Engineer: What surface of the target does the binder cover?

Analyst: In the target, small ribosomal subunit protein bS6 from Chloroflexota, it is a face of β-strands and neighbouring loops, mixing greasy and charged side chains. Every structure and binding outcome here is computed, not measured.

Engineer: The target sequence is MRNYELAFIADPELEEEALEELETKVKGWIESAGGTPGKFDRWGKRRLAYPIKKKSDGYYVFVNVEMPPQAGALIERNLRLSEQILRFMITLQEST

The starting minibinder is SRKIKLLKEELKNLGKEQAIYSMEMIALLEELEKHPEKKKELIAKMKELVKKAPKKSIEFFERIIKILQ

Predicted structure:
Amino acid sequence: MRNYELAFIADPELEEEALEELETKVKGWIESAGGTPGKFDRWGKRRLAYPIKKKSDGYYVFVNVEMPPQAGALIERNLRLSEQILRFMITLQEST
Amino acid sequence: SRKIKLLKEELKNLGKEQAIYSMEMIALLEELEKHPEKKKELIAKMKELVKKAPKKSIEFFERIIKILQ
């Protein structure tokens, strides 16, 4: 088990309820892959340096994930299939 | 291309406080892969990103720009 940070950019036009549903889906994907998601940290809407899927803004969300190294690929598959996730990045974290 | 793939991996390893800027630089690199004809425009966007980036990211982002030119 290792500590990772999942960063994802959600569709900026999602209403609060839809964003909550998306976070629930992401939590489920992490858990199904054998990981333990932490608190979802919403950094909010920000202007993108370059448009993604024709969107000029994106809604940034971060979550710390404890999972085995192989779980990342399973989570990434689901993230790529989501129409509501514009971009994502999973990074291994050094212990503090 | 392999050059861009390697740069994307290096960006992922810069650390979490730079994650926002790393994700945006990766997006610009991916757009350059898809549209090489936009190289001048995309490099200009990368230079604008450097102006906003944290100090820890600036040297690396400038190296990326130099490699692409």
């Amino acid at each position: 088990m290792r500590n990772y940070e999942l960063a994802f950019i959600a569709d900026p036009e999602l209403e609060e309820e839809a964003l909550e549903e998306l976070e629930t889906k992401v939590k489920g994907w992490i858990e199904s892959a054998g990981g333990t998601p932490g608190k979802f940290d919403r950094w909010g809407k920000r202007r993108l340096a370059y448009p993604i899927k024709k969107k000029s803004d994106g809604y940034y969300v971060f979550v710390n994930v404890e999972m085995p190294p192989q779980a990342g690929a399973l989570i990434e598959r689901n993230l790529r299939l989501s129409e509501q996730i514009l971009r994502f990045m999973i990074t291994l974290q050094e212990s503090t | 291309s392999r050059k861009i793939k390697l740069l994307k991996e290096e960006l992922k390893n810069l650390g979490k406080e730079q994650a926002i800027y790393s994700m945006e630089m990766i997006a610009l690199l991916e757009e350059l892969e898809k549209h090489p004809e936009k190289k001048k425009e995309l490099i200009a966007k990368m230079k604008e990103l450097v102006k906003k980036a944290p100090k820890k990211s600036i040297e690396f982002f400038e190296r990326i720009i130099k490699i692409l030119q």

It has no reliable predicted placement, so no contacts can be assigned. The first trial changes its first helix: Met23 to Glu, Ile26 to Tyr and Glu30 to Ala. Is complex formation favoured or disfavoured?

Analyst: Disfavoured, in the prediction. The placement stays uncertain, so contacts offer no explanation.

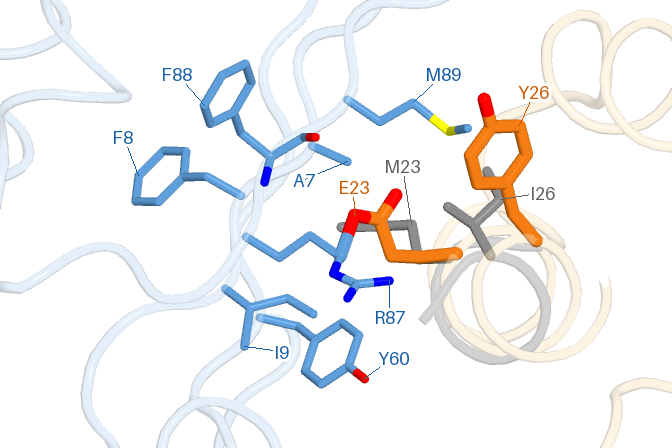
Binder Met23 to Glu and Ile26 to Tyr near target Tyr60, Arg87 and Met89, with old side chains gray, new ones orange and target residues blue. Here and below, any dashes link polar atoms that lie close in one sampled model; some don't hold up in repeat predictions, and the text doesn't count them.

Engineer: Would I regret ordering Ile20 to Leu, Glu24 to Phe and Glu30 to Met, all in that helix?

Analyst: Probably; predicted binding gets worse. The added greasy surface brings no settled docking.

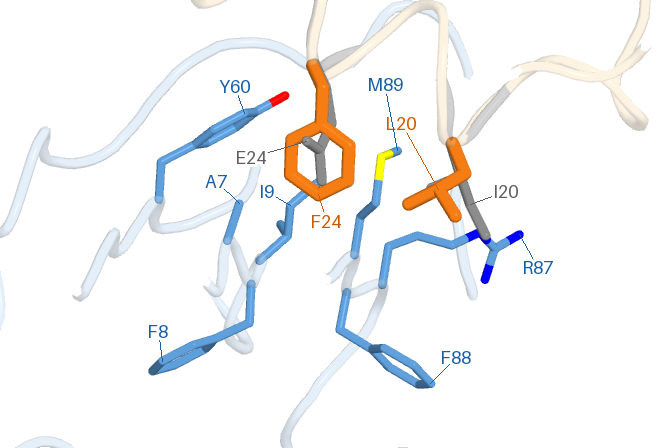
Glu24 to Phe and Ile20 to Leu near target Ile9, Tyr60 and Met89, with the old binder overlaid on the new pose.

Engineer: What's the verdict on Lys12 to Arg with Ile20 to Met?

Analyst: Indifferent: no real predicted change, so the start remains the running best. Arg12 finds no lasting partner, though Met20 rests against target Trp43, Arg46, Tyr60 and Phe62, a largely aromatic patch that plausibly suits a hydrophobic side chain.

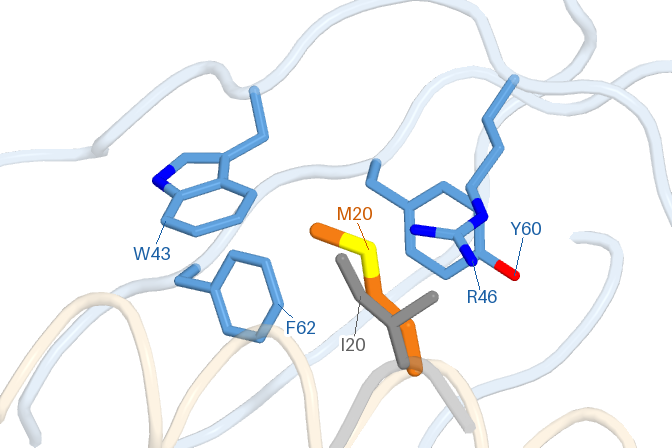
Ile20 to Met beside target Trp43, Arg46, Tyr60 and Phe62.

Engineer: Could Ser22 to Asp and Met23 to Lys, plus Lys38 to Ala in the binder's loop, weaken the interaction?

Analyst: Yes, they likely weaken it. No dependable model emerges to show why.

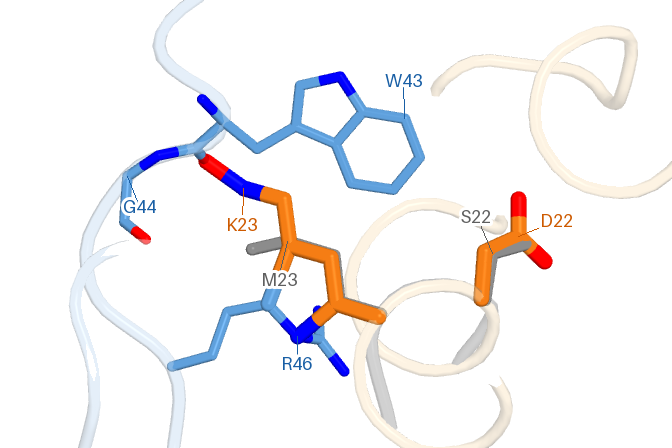
Met23 to Lys and Ser22 to Asp near target Trp43 and Arg46, with the old binder overlaid on the new pose.

Engineer: Do Ala27 to Gly and Glu31 to Gln, late in the first helix, favour the complex?

Analyst: Predicted formation is about the same. Gly27 grazes target Arg87 and Gln31 leans on target Tyr50, perhaps too little contact to matter.

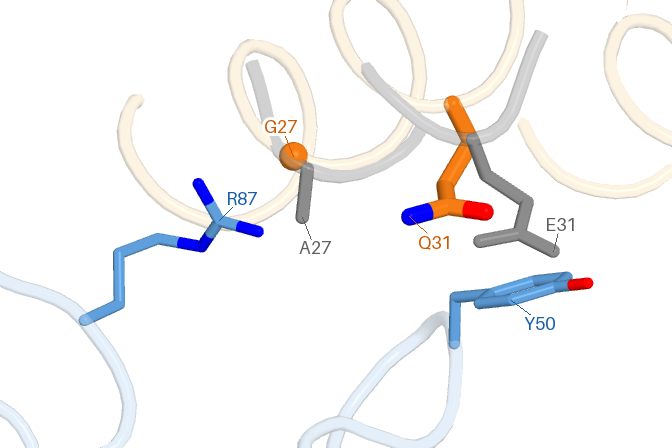
Glu31 to Gln and Ala27 to Gly with target Tyr50 and Arg87.

Engineer: Would I regret Lys16 to Met with Leu42 to Ile, one in each helix?

Analyst: Probably; modelled binding declines. The binder's position remains unresolved, and so does the cause.

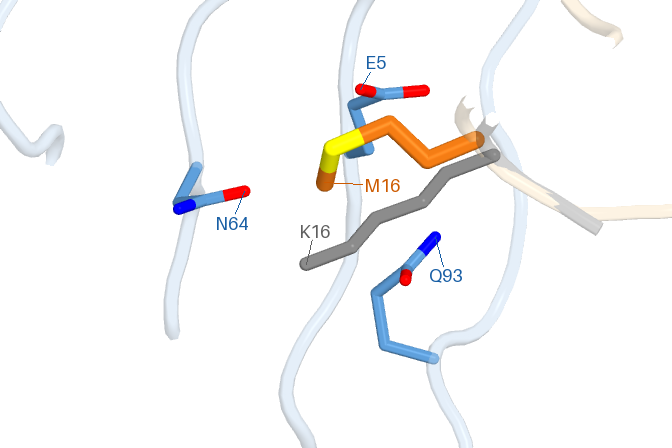
Lys16 to Met near target Glu5, Asn64 and Gln93.

Engineer: And the verdict on Lys47 to Leu and Lys51 to Ile, in the second helix?

Analyst: Unfavourable: weaker predicted binding. Two charges become hydrophobic, with no trustworthy interface to interpret.

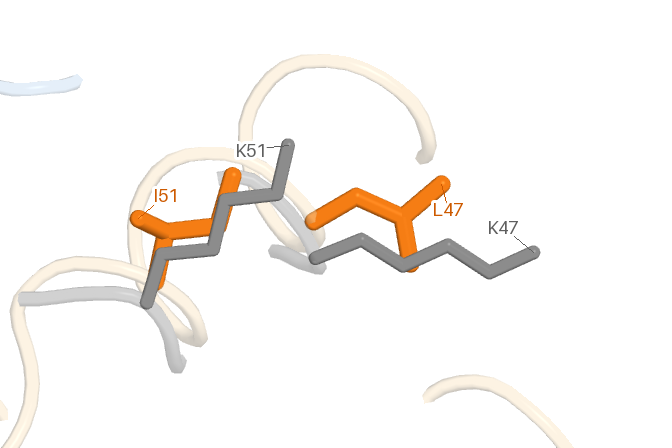
Lys51 to Ile and Lys47 to Leu, with no target residue close enough to draw.

Engineer: Could Ile20 to Leu with Lys45 to Phe, in the second helix, weaken binding?

Analyst: Unlikely; it should stay similar. The docking is still uncertain, and we keep the starting design.

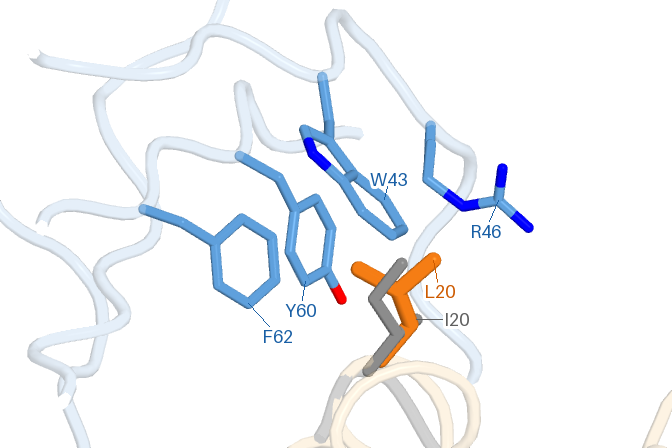
Ile20 to Leu near target Trp43, Arg46, Tyr60 and Phe62.

Engineer: Is the complex favoured or disfavoured by Ile20 to Tyr with Ala27 to Ile?

Analyst: Strongly favoured in the prediction, making this the running best. Tyr20 lies against target Trp43, Arg46 and Tyr60, while Ile27 meets Tyr50 and Ile52 in a target loop. An aromatic ring suits aromatic and arginine neighbours, and isoleucine offers more hydrophobic surface than alanine. Two separated anchors may fix the helix in place, though their shares can't be separated.

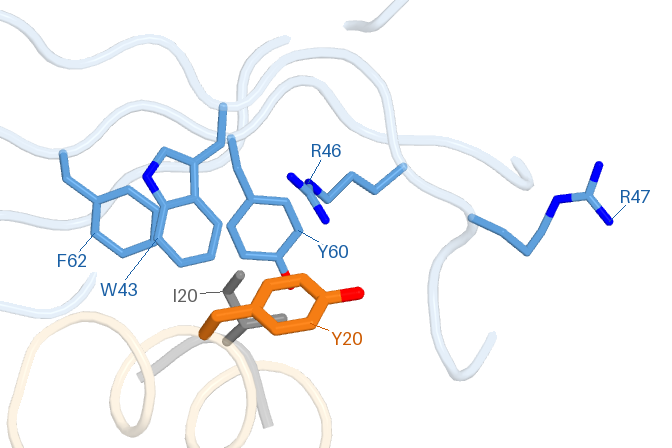
Ile20 to Tyr among target Trp43, Arg46, Tyr60 and Phe62.

Engineer: In that design, binder Gly15 brushes target Glu5 and Gln93, and Ser22 sits against Met89. Would I regret Gly15 to Phe with Ser22 to Lys?

Analyst: Probably; predicted binding gets much worse. Phe15 presses on Gln93 and Lys22 still reaches Met89, so the contacts don't explain the drop.

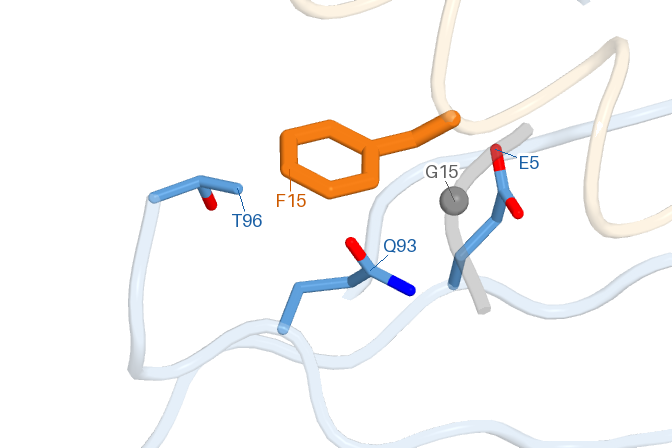
Gly15 to Phe near target Glu5 and Gln93.

Engineer: Binder Lys12 rests on target Met89, while Lys47 has no persistent contact. What's the verdict on Lys12 to Ser with Lys47 to Leu?

Analyst: Unfavourable: weaker modelled binding. Ser12 only skims the target from Met89 to Leu92, and Leu47 gains no partner. Lost packing might matter in this design, but either substitution could be responsible.

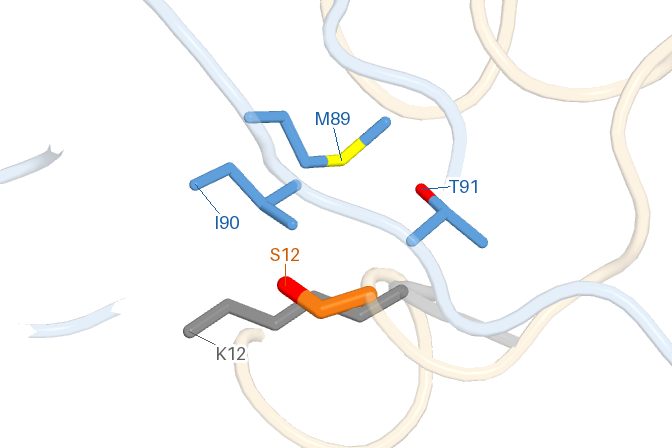
Lys12 to Ser beside target Met89, Ile90 and Thr91.

Engineer: Binder Lys16 lies against target Glu5, Trp43 and Phe62 and forms a salt bridge with Asp41; Glu17 grazes Trp43. Could Lys16 to Glu with Glu17 to Gln weaken the interaction?

Analyst: Yes, it likely does. Neither new residue holds a contact. The charge reversal probably matters, since it removes the bridge and puts an acid near two target acids.

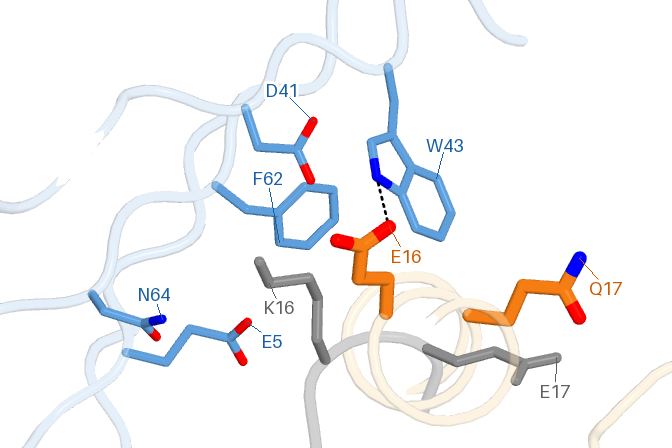
Lys16 to Glu and Glu17 to Gln near target Glu5, Asp41, Trp43 and Phe62.

Engineer: Take Glu17 to Gln with Tyr20 to Glu instead, changing the residue by target Trp43 and the ring against Trp43, Arg46 and Tyr60. Favoured or disfavoured?

Analyst: Heavily disfavoured in the model, which no longer places the binder reliably. Glutamate might pair with arginine, but presumably can't replace the ring's broad packing.

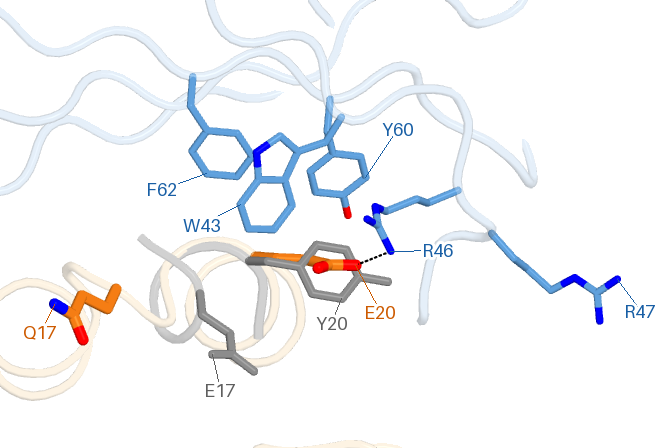
Tyr20 to Glu and Glu17 to Gln near target Trp43, Arg46 and Tyr60.

Engineer: Binder Glu24 contacts target Leu48 and Ala49, hydrogen bonding to the Ala49 backbone and to Tyr60. Glu31 leans on Tyr50. Would I regret Glu24 to Asp with Glu31 to Asn?

Analyst: Probably; predicted binding falls sharply and the docking becomes uncertain. Both side chains shorten by one carbon. Aspartate keeps the charge but may not reach those hydrogen bond partners.

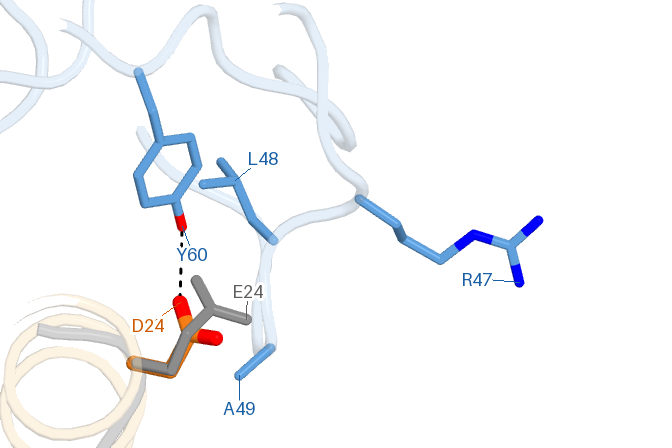
Glu24 to Asp beside target Leu48, Ala49 and Tyr60.

Engineer: What's the verdict on Lys12 to Ser, Gly15 to Phe and Ala19 to Leu? Lys12 rests on target Met89, Gly15 brushes Glu5 and Gln93, and Ala19 just reaches Glu5, Phe62 and Met89.

Analyst: Favourable: stronger predicted binding, and all three carry forward. Ser12 loses contact, Phe15 meets Gln93, and Leu19 nestles against Glu5, Ala7, Phe62 and Met89. Binder Ile26 also gains Met89. Leucine plausibly fills space that alanine leaves empty. The other two substitutions appear in earlier losing pairs, which points to Leu19 without isolating it.

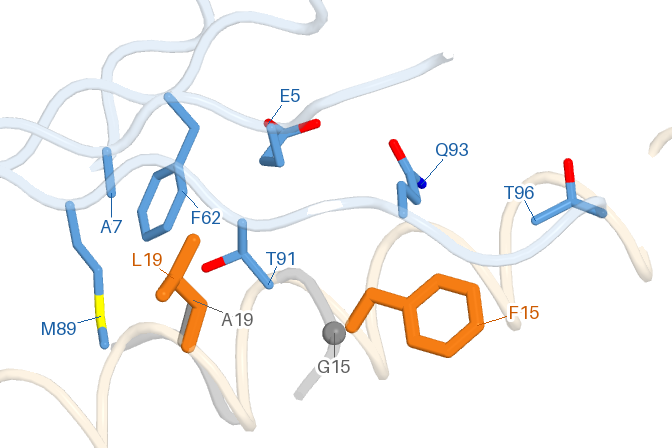
Ala19 to Leu and Gly15 to Phe with target Glu5, Ala7, Phe62, Met89 and Gln93.

Engineer: Binder Ser22 now has no stable contact, and Ile26 touches target Met89. Could Ser22 to Lys with Ile26 to Tyr weaken things?

Analyst: Unlikely; they should strengthen binding, and this becomes the running best. Both contact Met89, and binder Leu19 gains Thr91. Lysine's hydrocarbon stem and tyrosine's ring may cover the methionine together. Each also appears in an earlier losing trial, so the benefit seems to depend on context.

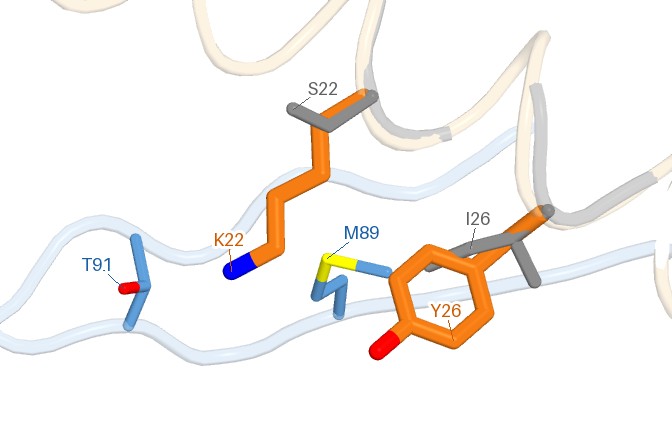
Ile26 to Tyr and Ser22 to Lys beside target Met89 and Thr91.

Engineer: Binder Glu24 still hydrogen bonds to target Ala49 and Tyr60, while Glu31 and Leu42 rest on Tyr50. Do Glu24 to Tyr, Glu31 to Lys and Leu42 to Ile favour the complex?

Analyst: They strongly disfavour it in the prediction. Tyr24 touches Ala49 but makes neither hydrogen bond, while Lys31 and Ile42 stay on Tyr50. Other contacts shift: binder Met23 loses Tyr60, Phe15 loses Thr91, and Glu41 replaces Lys38 in hydrogen bonding to Tyr50. Losing glutamate's bonds is a plausible cause, consistent with the aspartate trial.

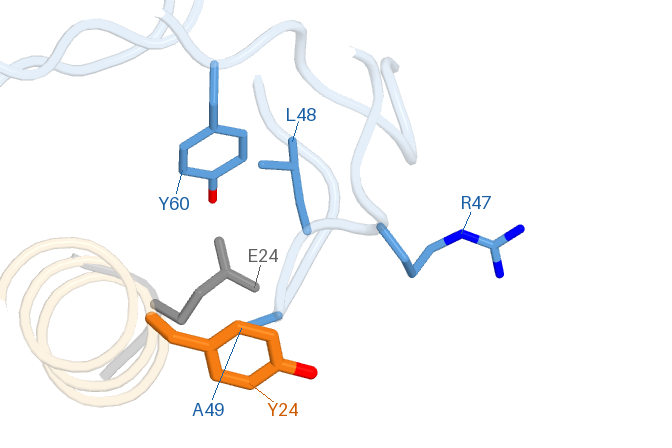
Glu24 to Tyr beside target Leu48, Ala49 and Tyr60.

Engineer: Which design is best overall?

Analyst: The one carrying Ser12, Phe15, Leu19, Tyr20, Lys22, Tyr26 and Ile27. It has a confidently modelled interface and far better predicted binding than the start. Its sequence is SRKIKLLKEELSNLFKEQLYYKMEMYILLEELEKHPEKKKELIAKMKELVKKAPKKSIEFFERIIKILQ

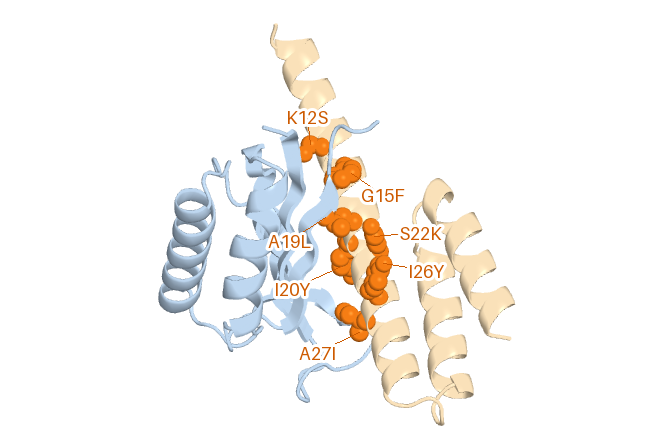
The final complex, with the target pale blue, the binder pale orange and side chains that differ from the start as orange spheres.

Engineer: What does this target want from a binder?

Analyst: The predictions favour one helix laying hydrophobic side chains across the strands. That means an aromatic at binder position 20 against target Trp43, Arg46 and Tyr60, leucine at 19 by Ala7 and Phe62, and methionine at 23 against Ala7, Ile9, Tyr60 and Arg87 to Met89. Binder Phe15 covers target Thr91 and Gln93, and Lys22 and Tyr26 flank Met89. Binder Ile27, Glu31, Leu42 and Lys45 gather around target Tyr50.

They also favour well-matched polar partners: binder Lys16 for target Asp41, Glu24 for the Ala49 backbone and Tyr60, and Glu30 for Arg87. Avoid acids at binder positions 16 and 20, and shorter or aromatic replacements at 24. These preferences are inferred from grouped substitutions, and the same substitution can fare differently when its neighbours change.